# A nanobody against the helical face of an ArsR/SmtB regulator

The chemical problem at this site is that greasy and charged side chains share the same helices. Leucines and valines sit among glutamates and arginines, so a binder has to cover the nonpolar surface without stranding a charge away from water or a partner. The target is an ArsR/SmtB family transcription factor from the Rhizobium/Agrobacterium group, and the binder is a 118-residue nanobody. Every structure and every judgment of binding here is computed rather than measured.

Target: MRLDGQTISNAATLLSAMENPKRLVILQILLEGEMPVGQLSQKVGLSQSALSQHLSKLRSAKLVQTRRDAQTIYYFSHSEAVRRLLATLEEIFVERPAVRLSNSVQ

Starting nanobody: QGQLVESGGGLVQPGGSLRLSCADAGDNFENYAMAWYRQAPGKERELVARIFATGNIYYADFVKGRFTISRDNAKSTLYLQMNSLKPEDTAMYYCARRRLFEPGKEYWGQGTRVTVSA

Computed backbone of the complex, before any changes:
Amino acid sequence: MRLDGQTISNAATLLSAMENPKRLVILQILLEGEMPVGQLSQKVGLSQSALSQHLSKLRSAKLVQTRRDAQTIYYFSHSEAVRRLLATLEEIFVERPAVRLSNSVQ
Amino acid sequence: QGQLVESGGGLVQPGGSLRLSCADAGDNFENYAMAWYRQAPGKERELVARIFATGNIYYADFVKGRFTISRDNAKSTLYLQMNSLKPEDTAMYYCARRRLFEPGKEYWGQGTRVTVSA
Repeated sequence: MRLDGQTISNAATLLSAMENPKRLVILQILLEGEMPVGQLSQKVGLSQSALSQHLSKLRSAKLVQTRRDAQTIYYFSHSEAVRRLLATLEEIFVERPAVRLSNSVQ
Repeated sequence: QGQLVESGGGLVQPGGSLRLSCADAGDNFENYAMAWYRQAPGKERELVARIFATGNIYYADFVKGRFTISRDNAKSTLYLQMNSLKPEDTAMYYCARRRLFEPGKEYWGQGTRVTVSA
């Protein structure tokens, strides 16, 4: 199957936004439920300033959304693309007890 | 995050069948890889089967086509159909849910006992 230029560009944008270890963890957390920025900062072990930079990249790529309740901003993700990619990454990297490196294609 | 509750274990003769169920009371069941593990007395816990959120399935070699893992996302329930049971299948069977980015962090049920003997 051949991808057109817009589809390739969209895929590259998605992968660029996800290519960071902290952003992968952030996305996993936010797919499981919404979370206030302060709690998310503590859970991922980042200062709020560093977290804000990561969230900005994710928001710009439309992988996360926000909801405001008074002074509290909650982040969450409803991205089907992210859900499917993280499920695929889990499948690729979750080791099976009987699986060796020579069987990594499974 | 919910609690996992296994059921369906019991005593069965060699060659018999059992269907195990695992109910997940938590949210987001469809987002997790789910697995069945077993532990025989005096042995380490071993993976029996895994069904990924992608729908792809892995079976341990000893299953040899005798067991079928499946999930019903609408009911938040995982199943293991066990056919052609052998005495060596005797064990506690555990349902598990794993998060990718917390290695060794699996959420476990209490287990259900399967005994295969004449």

Numbering runs sequentially along each chain, not by an antibody scheme. Each mutant is built from, and compared with, the best design so far, called the reference.

At the outset, the nanobody's CDR3 lays F101 against target L24, V25, Q28 and L86, and L100 against target L89 and E90. CDR1 reaches target E32, while CDR2 lies along target A87, E91, V94 and R96.

## The CDR3 tip and its flanks

Applied to the starting reference, N31F/Y58N/F101L is predicted to disfavor binding. Binder N31 only grazes target L31 and R83, but Y58 rests on target R96 and F101 covers the patch around target L24. Losing both rings may cost packing, although the mutant has no reliable pose in which to check this.

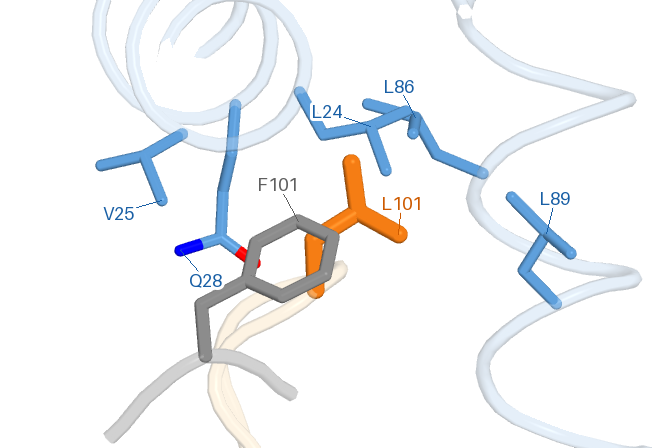
F101L laid onto the earlier pose, with the old side chain gray, the new one orange and target L24, V25, Q28, L86 and L89 blue. Here and below, any dashes link polar atoms that lie close in one sampled model; the text goes by what most predictions agree on, which may be fewer bonds.

After R99V/L100F/F101L, the binder is expected to bind about as before. Binder R99 pairs with target E32 but sits near the like charge of target K43; valine gives up both and merely brushes target Q28. F100 keeps the contacts with target L89 and E90, and L101 holds the old patch except for target L86. Gains and losses may cancel, and the reference stays.

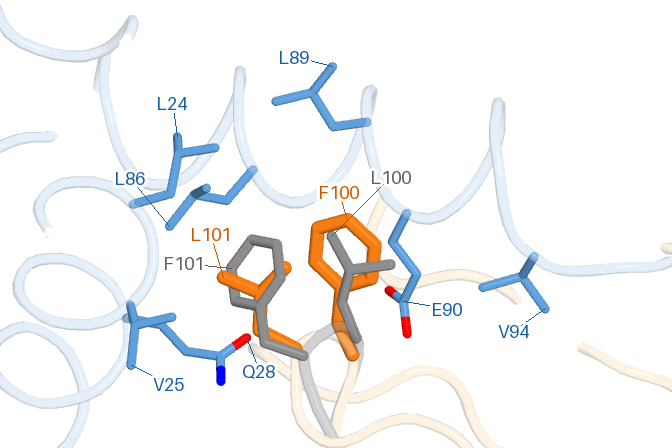
L100F and F101L beside target L24, V25, Q28, L86, L89, E90 and V94.

Y32F/R50F/R99H/F101M yields a looser predicted binder. Phenylalanine lacks the hydroxyl of binder Y32, which hydrogen-bonds to target E32, and a mostly neutral histidine is a poor substitute in R99's salt bridge to that glutamate. A weaker hold on E32 is plausible, but the pose is uncertain, and the side chains facing target V94 and L24 change too.

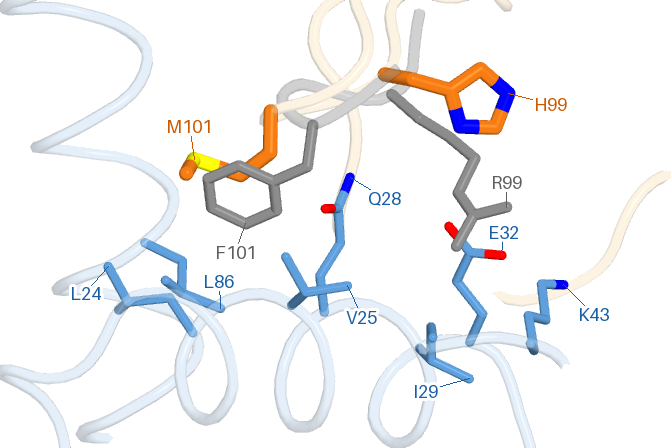
F101M and R99H with target L24, V25, Q28, E32 and K43.

The computed verdict on Y32N/F52Y/T54Y/F101W is reduced binding. The binder's side chain facing target E32 shortens, while those against target A87, E91, V94 and the L24 patch all grow. Crowding is a reasonable guess, though the new contacts cannot be placed with confidence.

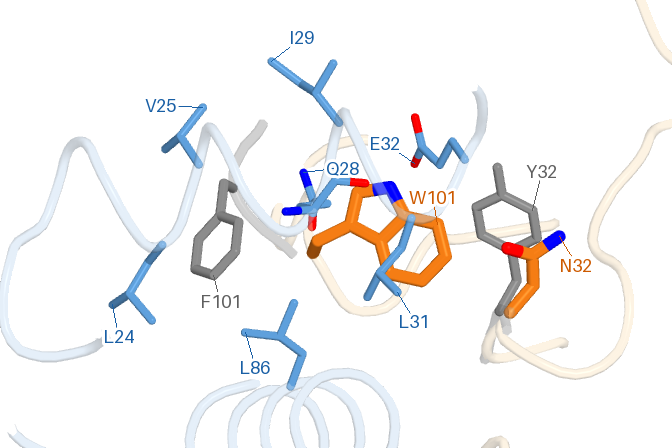
F101W and Y32N laid onto the earlier pose, near target L24, V25, Q28, E32 and L86.

## CDR2 and the surface around target E91

Applied to the reference, R50L/T54D/L100W is predicted to disfavor binding strongly. Binder T54 donates a likely hydrogen bond to target E91, so aspartate could set acid against acid. Tryptophan may also be too large beside target L89 and E90, and R50's contact with target V94 is at risk. With no dependable pose, the blame stays shared.

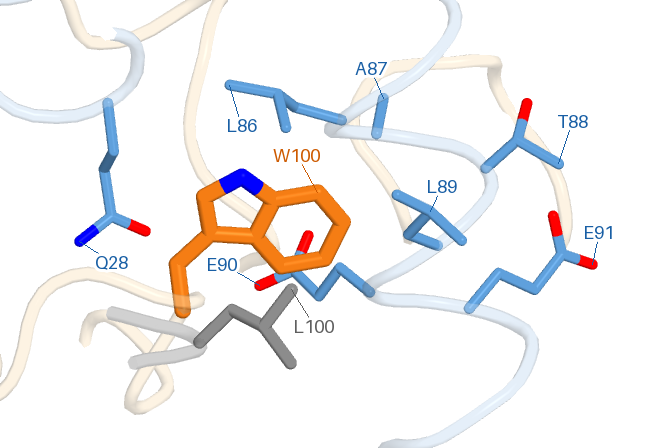
L100W laid onto the earlier pose, with target Q28 and L86 through E91.

After F52Y/T54L/Y58M/L100S, the binder is expected to bind more loosely. Leucine cannot make T54's hydrogen bond to target E91, serine offers target L89 little to pack against, and the ring on target R96 is gone. These are inferences from the reference, since the mutant's placement is unresolved.

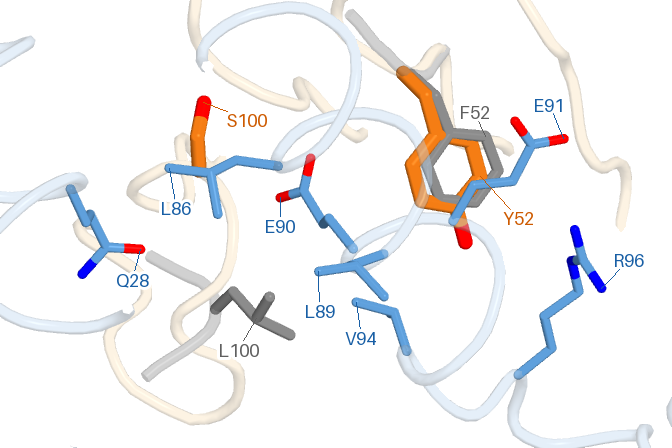
L100S and F52Y laid onto the earlier pose, near target L89, E90, E91 and V94.

E30D/F52V/F101H yields a much looser binder in the model, with no convincing pose. Binder E30 hardly reaches target R83, whereas F52 covers target E91 and V94 and F101 covers the L24 patch. Shrinking one ring and making the other polar seems the likelier source of the damage.

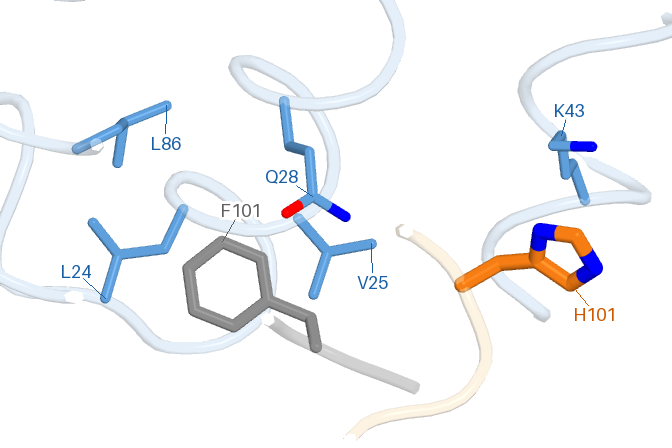
F101H laid onto the earlier pose, among target L24, V25, Q28, K43 and L86.

The predicted verdict on N56G/Y58N/R98L is reduced binding. The edits remove the binder amide that bonds to target E91 and the ring on target R96, and replace an arginine that only skims target E90 and V94. The paired CDR2 losses may be responsible, but the geometry is too uncertain to tell.

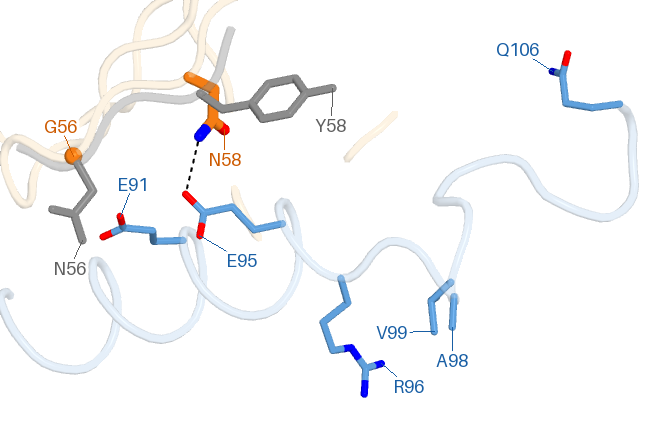
Y58N and N56G with target E91, E95 and R96.

## CDR1 and the length of CDR3

Applied to the reference, N31F/R99V is computed to disfavor binding. The binder's salt bridge to target E32 goes, and a ring replaces an asparagine lying loosely by target L31 and R83. No trustworthy pose shows whether that ring finds anything in return.

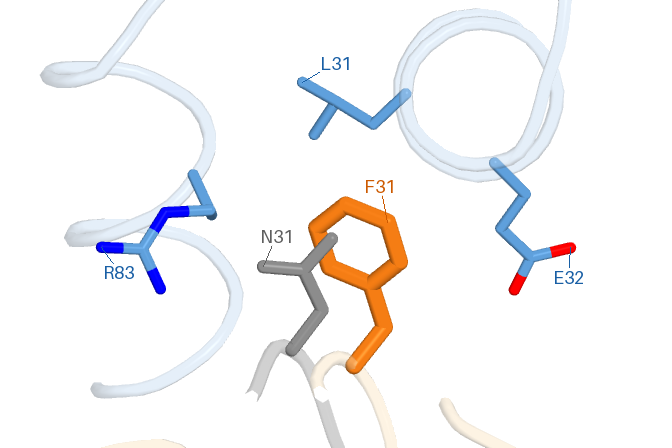
N31F beside target L31, E32 and R83.

After R98L/L100F/F101L, the binder is expected to bind tighter, and this mutant becomes the reference. Binder L98 packs against target E90 and V94, which the arginine only skimmed. F100 adds target V94 to L89 and E90. L101 gives up target L86 but keeps L24, V25 and Q28, and gains a backbone hydrogen bond to Q28.

The same edits at 100 and 101 were neutral alongside R99V. The difference could therefore lie in adding L98, keeping R99, or both; fuller nonpolar cover of target V94 is a plausible benefit.

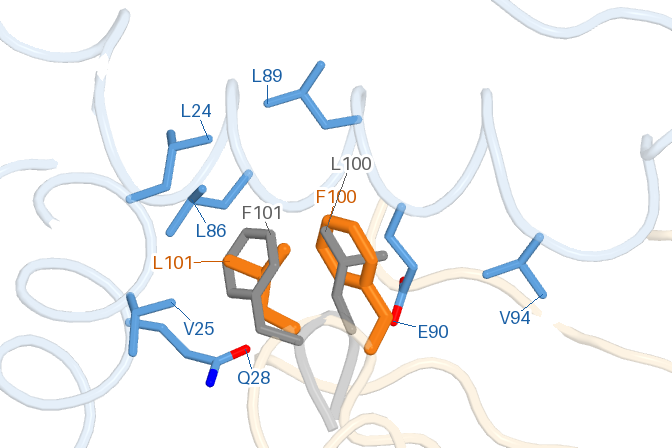
L100F and F101L against target L24, V25, Q28, L86, L89, E90 and V94.

R99S/L101T/E102I, applied to this new reference, yields a far looser predicted binder that cannot be placed reliably. Serine forfeits R99's salt bridge to target E32 and probably its packing on target Q28. Threonine brings less hydrocarbon to target L24 and V25, and the binder's E102, which touches target V25 and Q28, changes as well. The loop may simply cover this helix too thinly.

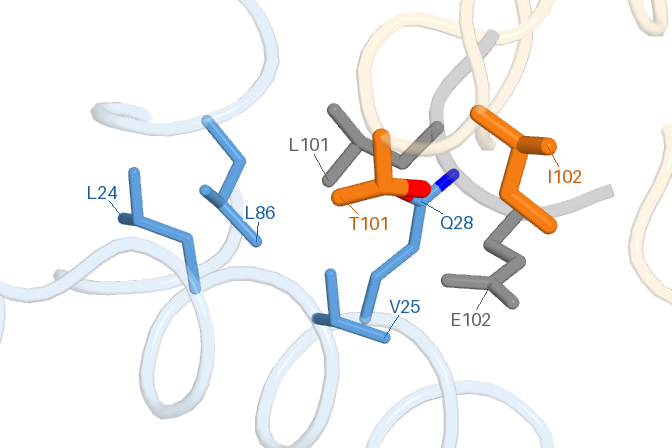
L101T and E102I near target L24, V25, Q28 and L86.

The computed verdict on N31F/R99V/E102V/G104E is improved binding, and all four edits carry forward. Binder F31 spreads over target E80, R83 and R84, where asparagine met only R83; the long aliphatic stems of charged residues can make a good bed for a ring. V99 trades the salt bridge for packing on target E32 and keeps Q28. V102 lies on target Q28 and I29, replacing E102's V25 contact and backbone bond to Q28. E104 forms a salt bridge with target K43, where glycine had no steady partner.

The pose also shifts: binder N28 moves from target E32 to R83, Y32 gains a hydrogen bond to that arginine, and A33 loses its backbone bond to target E90. N31F/R99V alone was unfavorable on the starting design, so the surrounding edits appear to matter.

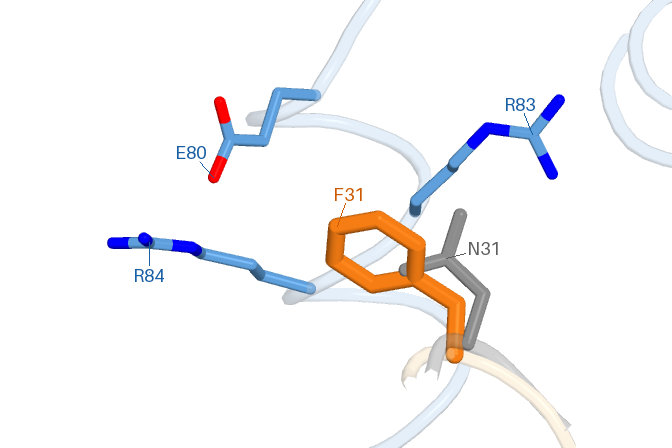
N31F with target E80, R83 and R84, the old binder laid onto the new pose.

## Around target E32, E90 and E91

Applied to the reference, N56G/Y58N/V99L/F100L is predicted to disfavor binding heavily. The CDR2 side chains on target E91 and R96 are again cut back together, and the residue on target Q28 and E32 grows. Binder F100 now spans target L86, L89, E90 and V94, a reach that leucine may lack, though no firm pose confirms it.

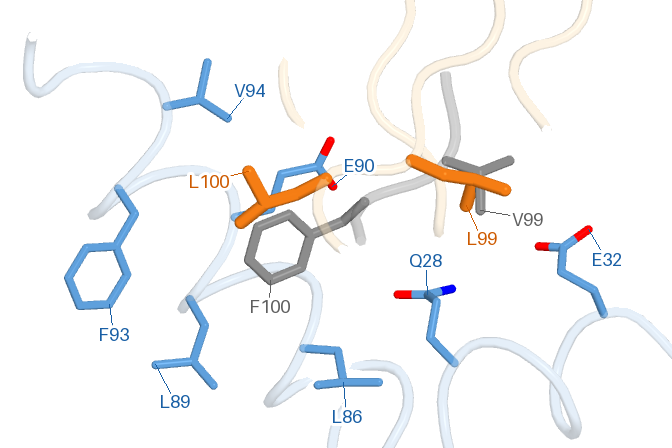
F100L and V99L with target Q28, E32, L86, L89, E90 and V94.

After Y32G/A33K/R50N, the binder is expected to bind much more loosely. Binder K33 gains a salt bridge to target E90, which alanine scarcely touched, and position 50 stays marginal. But glycine loses Y32's packing on target E32 and its hydrogen bonds to E32 and R83. The pose shifts, taking binder F31 off target E80 and R84, and N28 off target R83. New contacts with target A87 and a bridge from binder R97 to target E32 apparently do not compensate: adding salt bridges need not improve an interface.

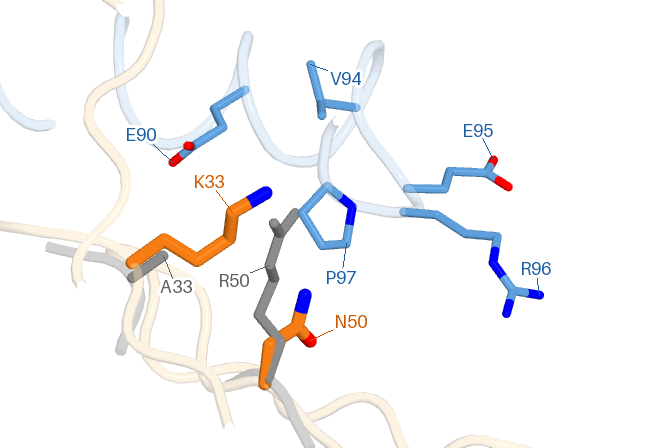
R50N and A33K near target E90, V94, E95, R96 and P97.

Y32T/R50H/A53Y/T54E yields a far looser binder in the model, with its position left in doubt. Threonine probably cannot reach the partners of binder Y32, and tyrosine adds bulk beside target A87. As with T54D, an acid replaces a hydrogen-bond partner of target E91, so repulsion is again a suspect.

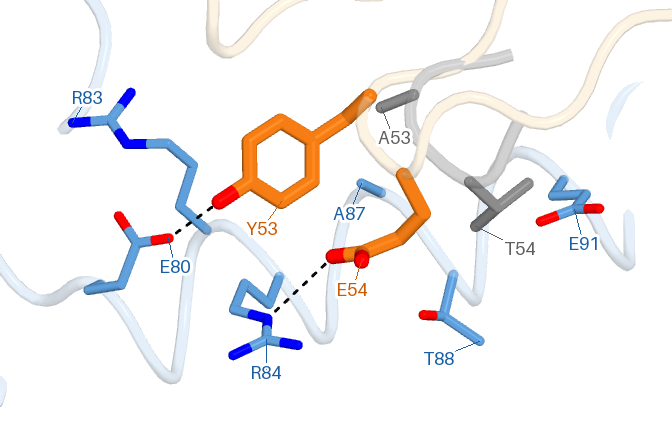
A53Y and T54E beside target R83, R84, A87, T88 and E91.

The predicted verdict on N56G/E106D is improved binding, making this the reference. Binder D106 forms a salt bridge with target R100, whereas the longer glutamate had no lasting contact. G56 surrenders the hydrogen bond to target E91, but F52 gains packing on target V94 and T54 on target A87. Binder Y32 loses its bond to target R83, T54 its packing on target E91, and K105 its contact with target E32.

Glycine may let CDR2 settle, or the new bridge may outweigh its cost; neither edit is tested alone. Both earlier mutants with N56G also lacked Y58, which remains here.

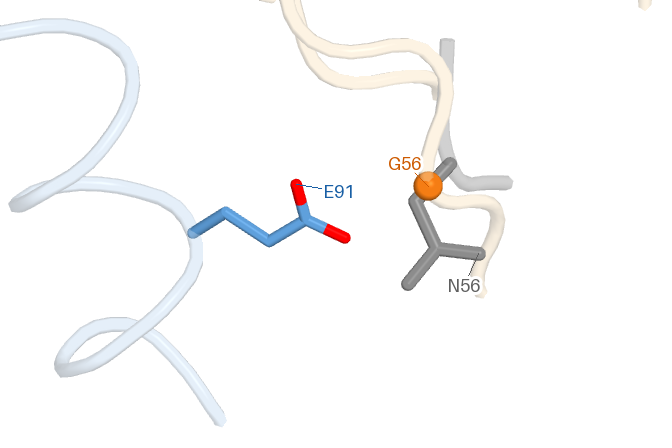
N56G beside target E91.

Applied to this reference, R50W/A53Y/F100H is computed to disfavor binding sharply. Large rings replace binder residues that only graze target V94, R96 and A87, and a polar imidazole replaces the phenyl on target L86, L89, E90 and V94. Crowding and poorer nonpolar packing are both plausible, but the model offers no secure arrangement to separate them.

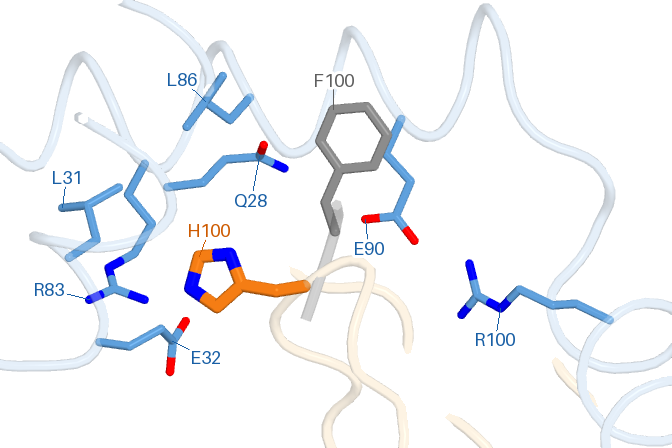
F100H with target Q28, L31, E32, R83, L86, E90 and R100.

## The whole interface

The best design carries N31F/N56G/R98L/R99V/L100F/F101L/E102V/G104E/E106D. It is predicted to bind far better than the starting nanobody, and its interface is modelled with confidence.

Final nanobody: QGQLVESGGGLVQPGGSLRLSCADAGDNFEFYAMAWYRQAPGKERELVARIFATGGIYYADFVKGRFTISRDNAKSTLYLQMNSLKPEDTAMYYCARLVFLVPEKDYWGQGTRVTVSA

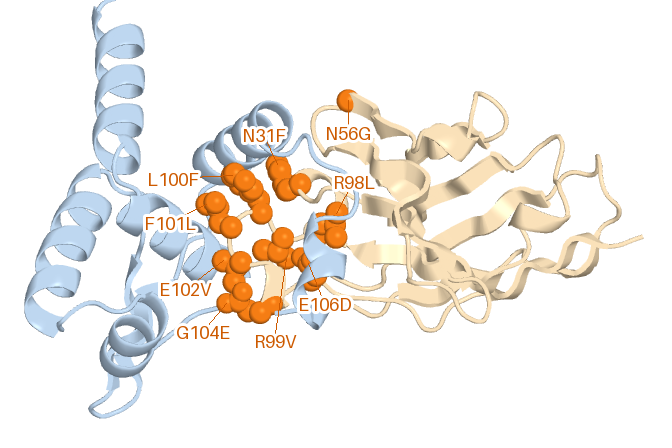
The final complex, with the target pale blue, the binder pale orange and side chains that differ from the start as orange spheres.

The predictions favor a nonpolar CDR3 core: binder F100 across target L86, L89, E90 and V94, L101 on target L24 and Q28, and valines at 99 and 102 around target Q28. Beyond it, they favor acids at binder 104 and 106, paired with target K43 and R100. Rings support the flanks, with F31 on target E80, R83 and R84, Y32 bonded to target E32, F52 on target E90, E91 and V94, and Y58 on target P97. Binder T54 supplies a small hydrogen-bonding side chain for target E91.

They disfavor mutants that put polar residues at binder 100 or 101, acids at 54 or bulky rings at 53, and those that replace Y32, R50, F52 or Y58. Every edit comes in company, so these are preferences for combinations, and an edit that fares badly in one setting can still belong in the best design.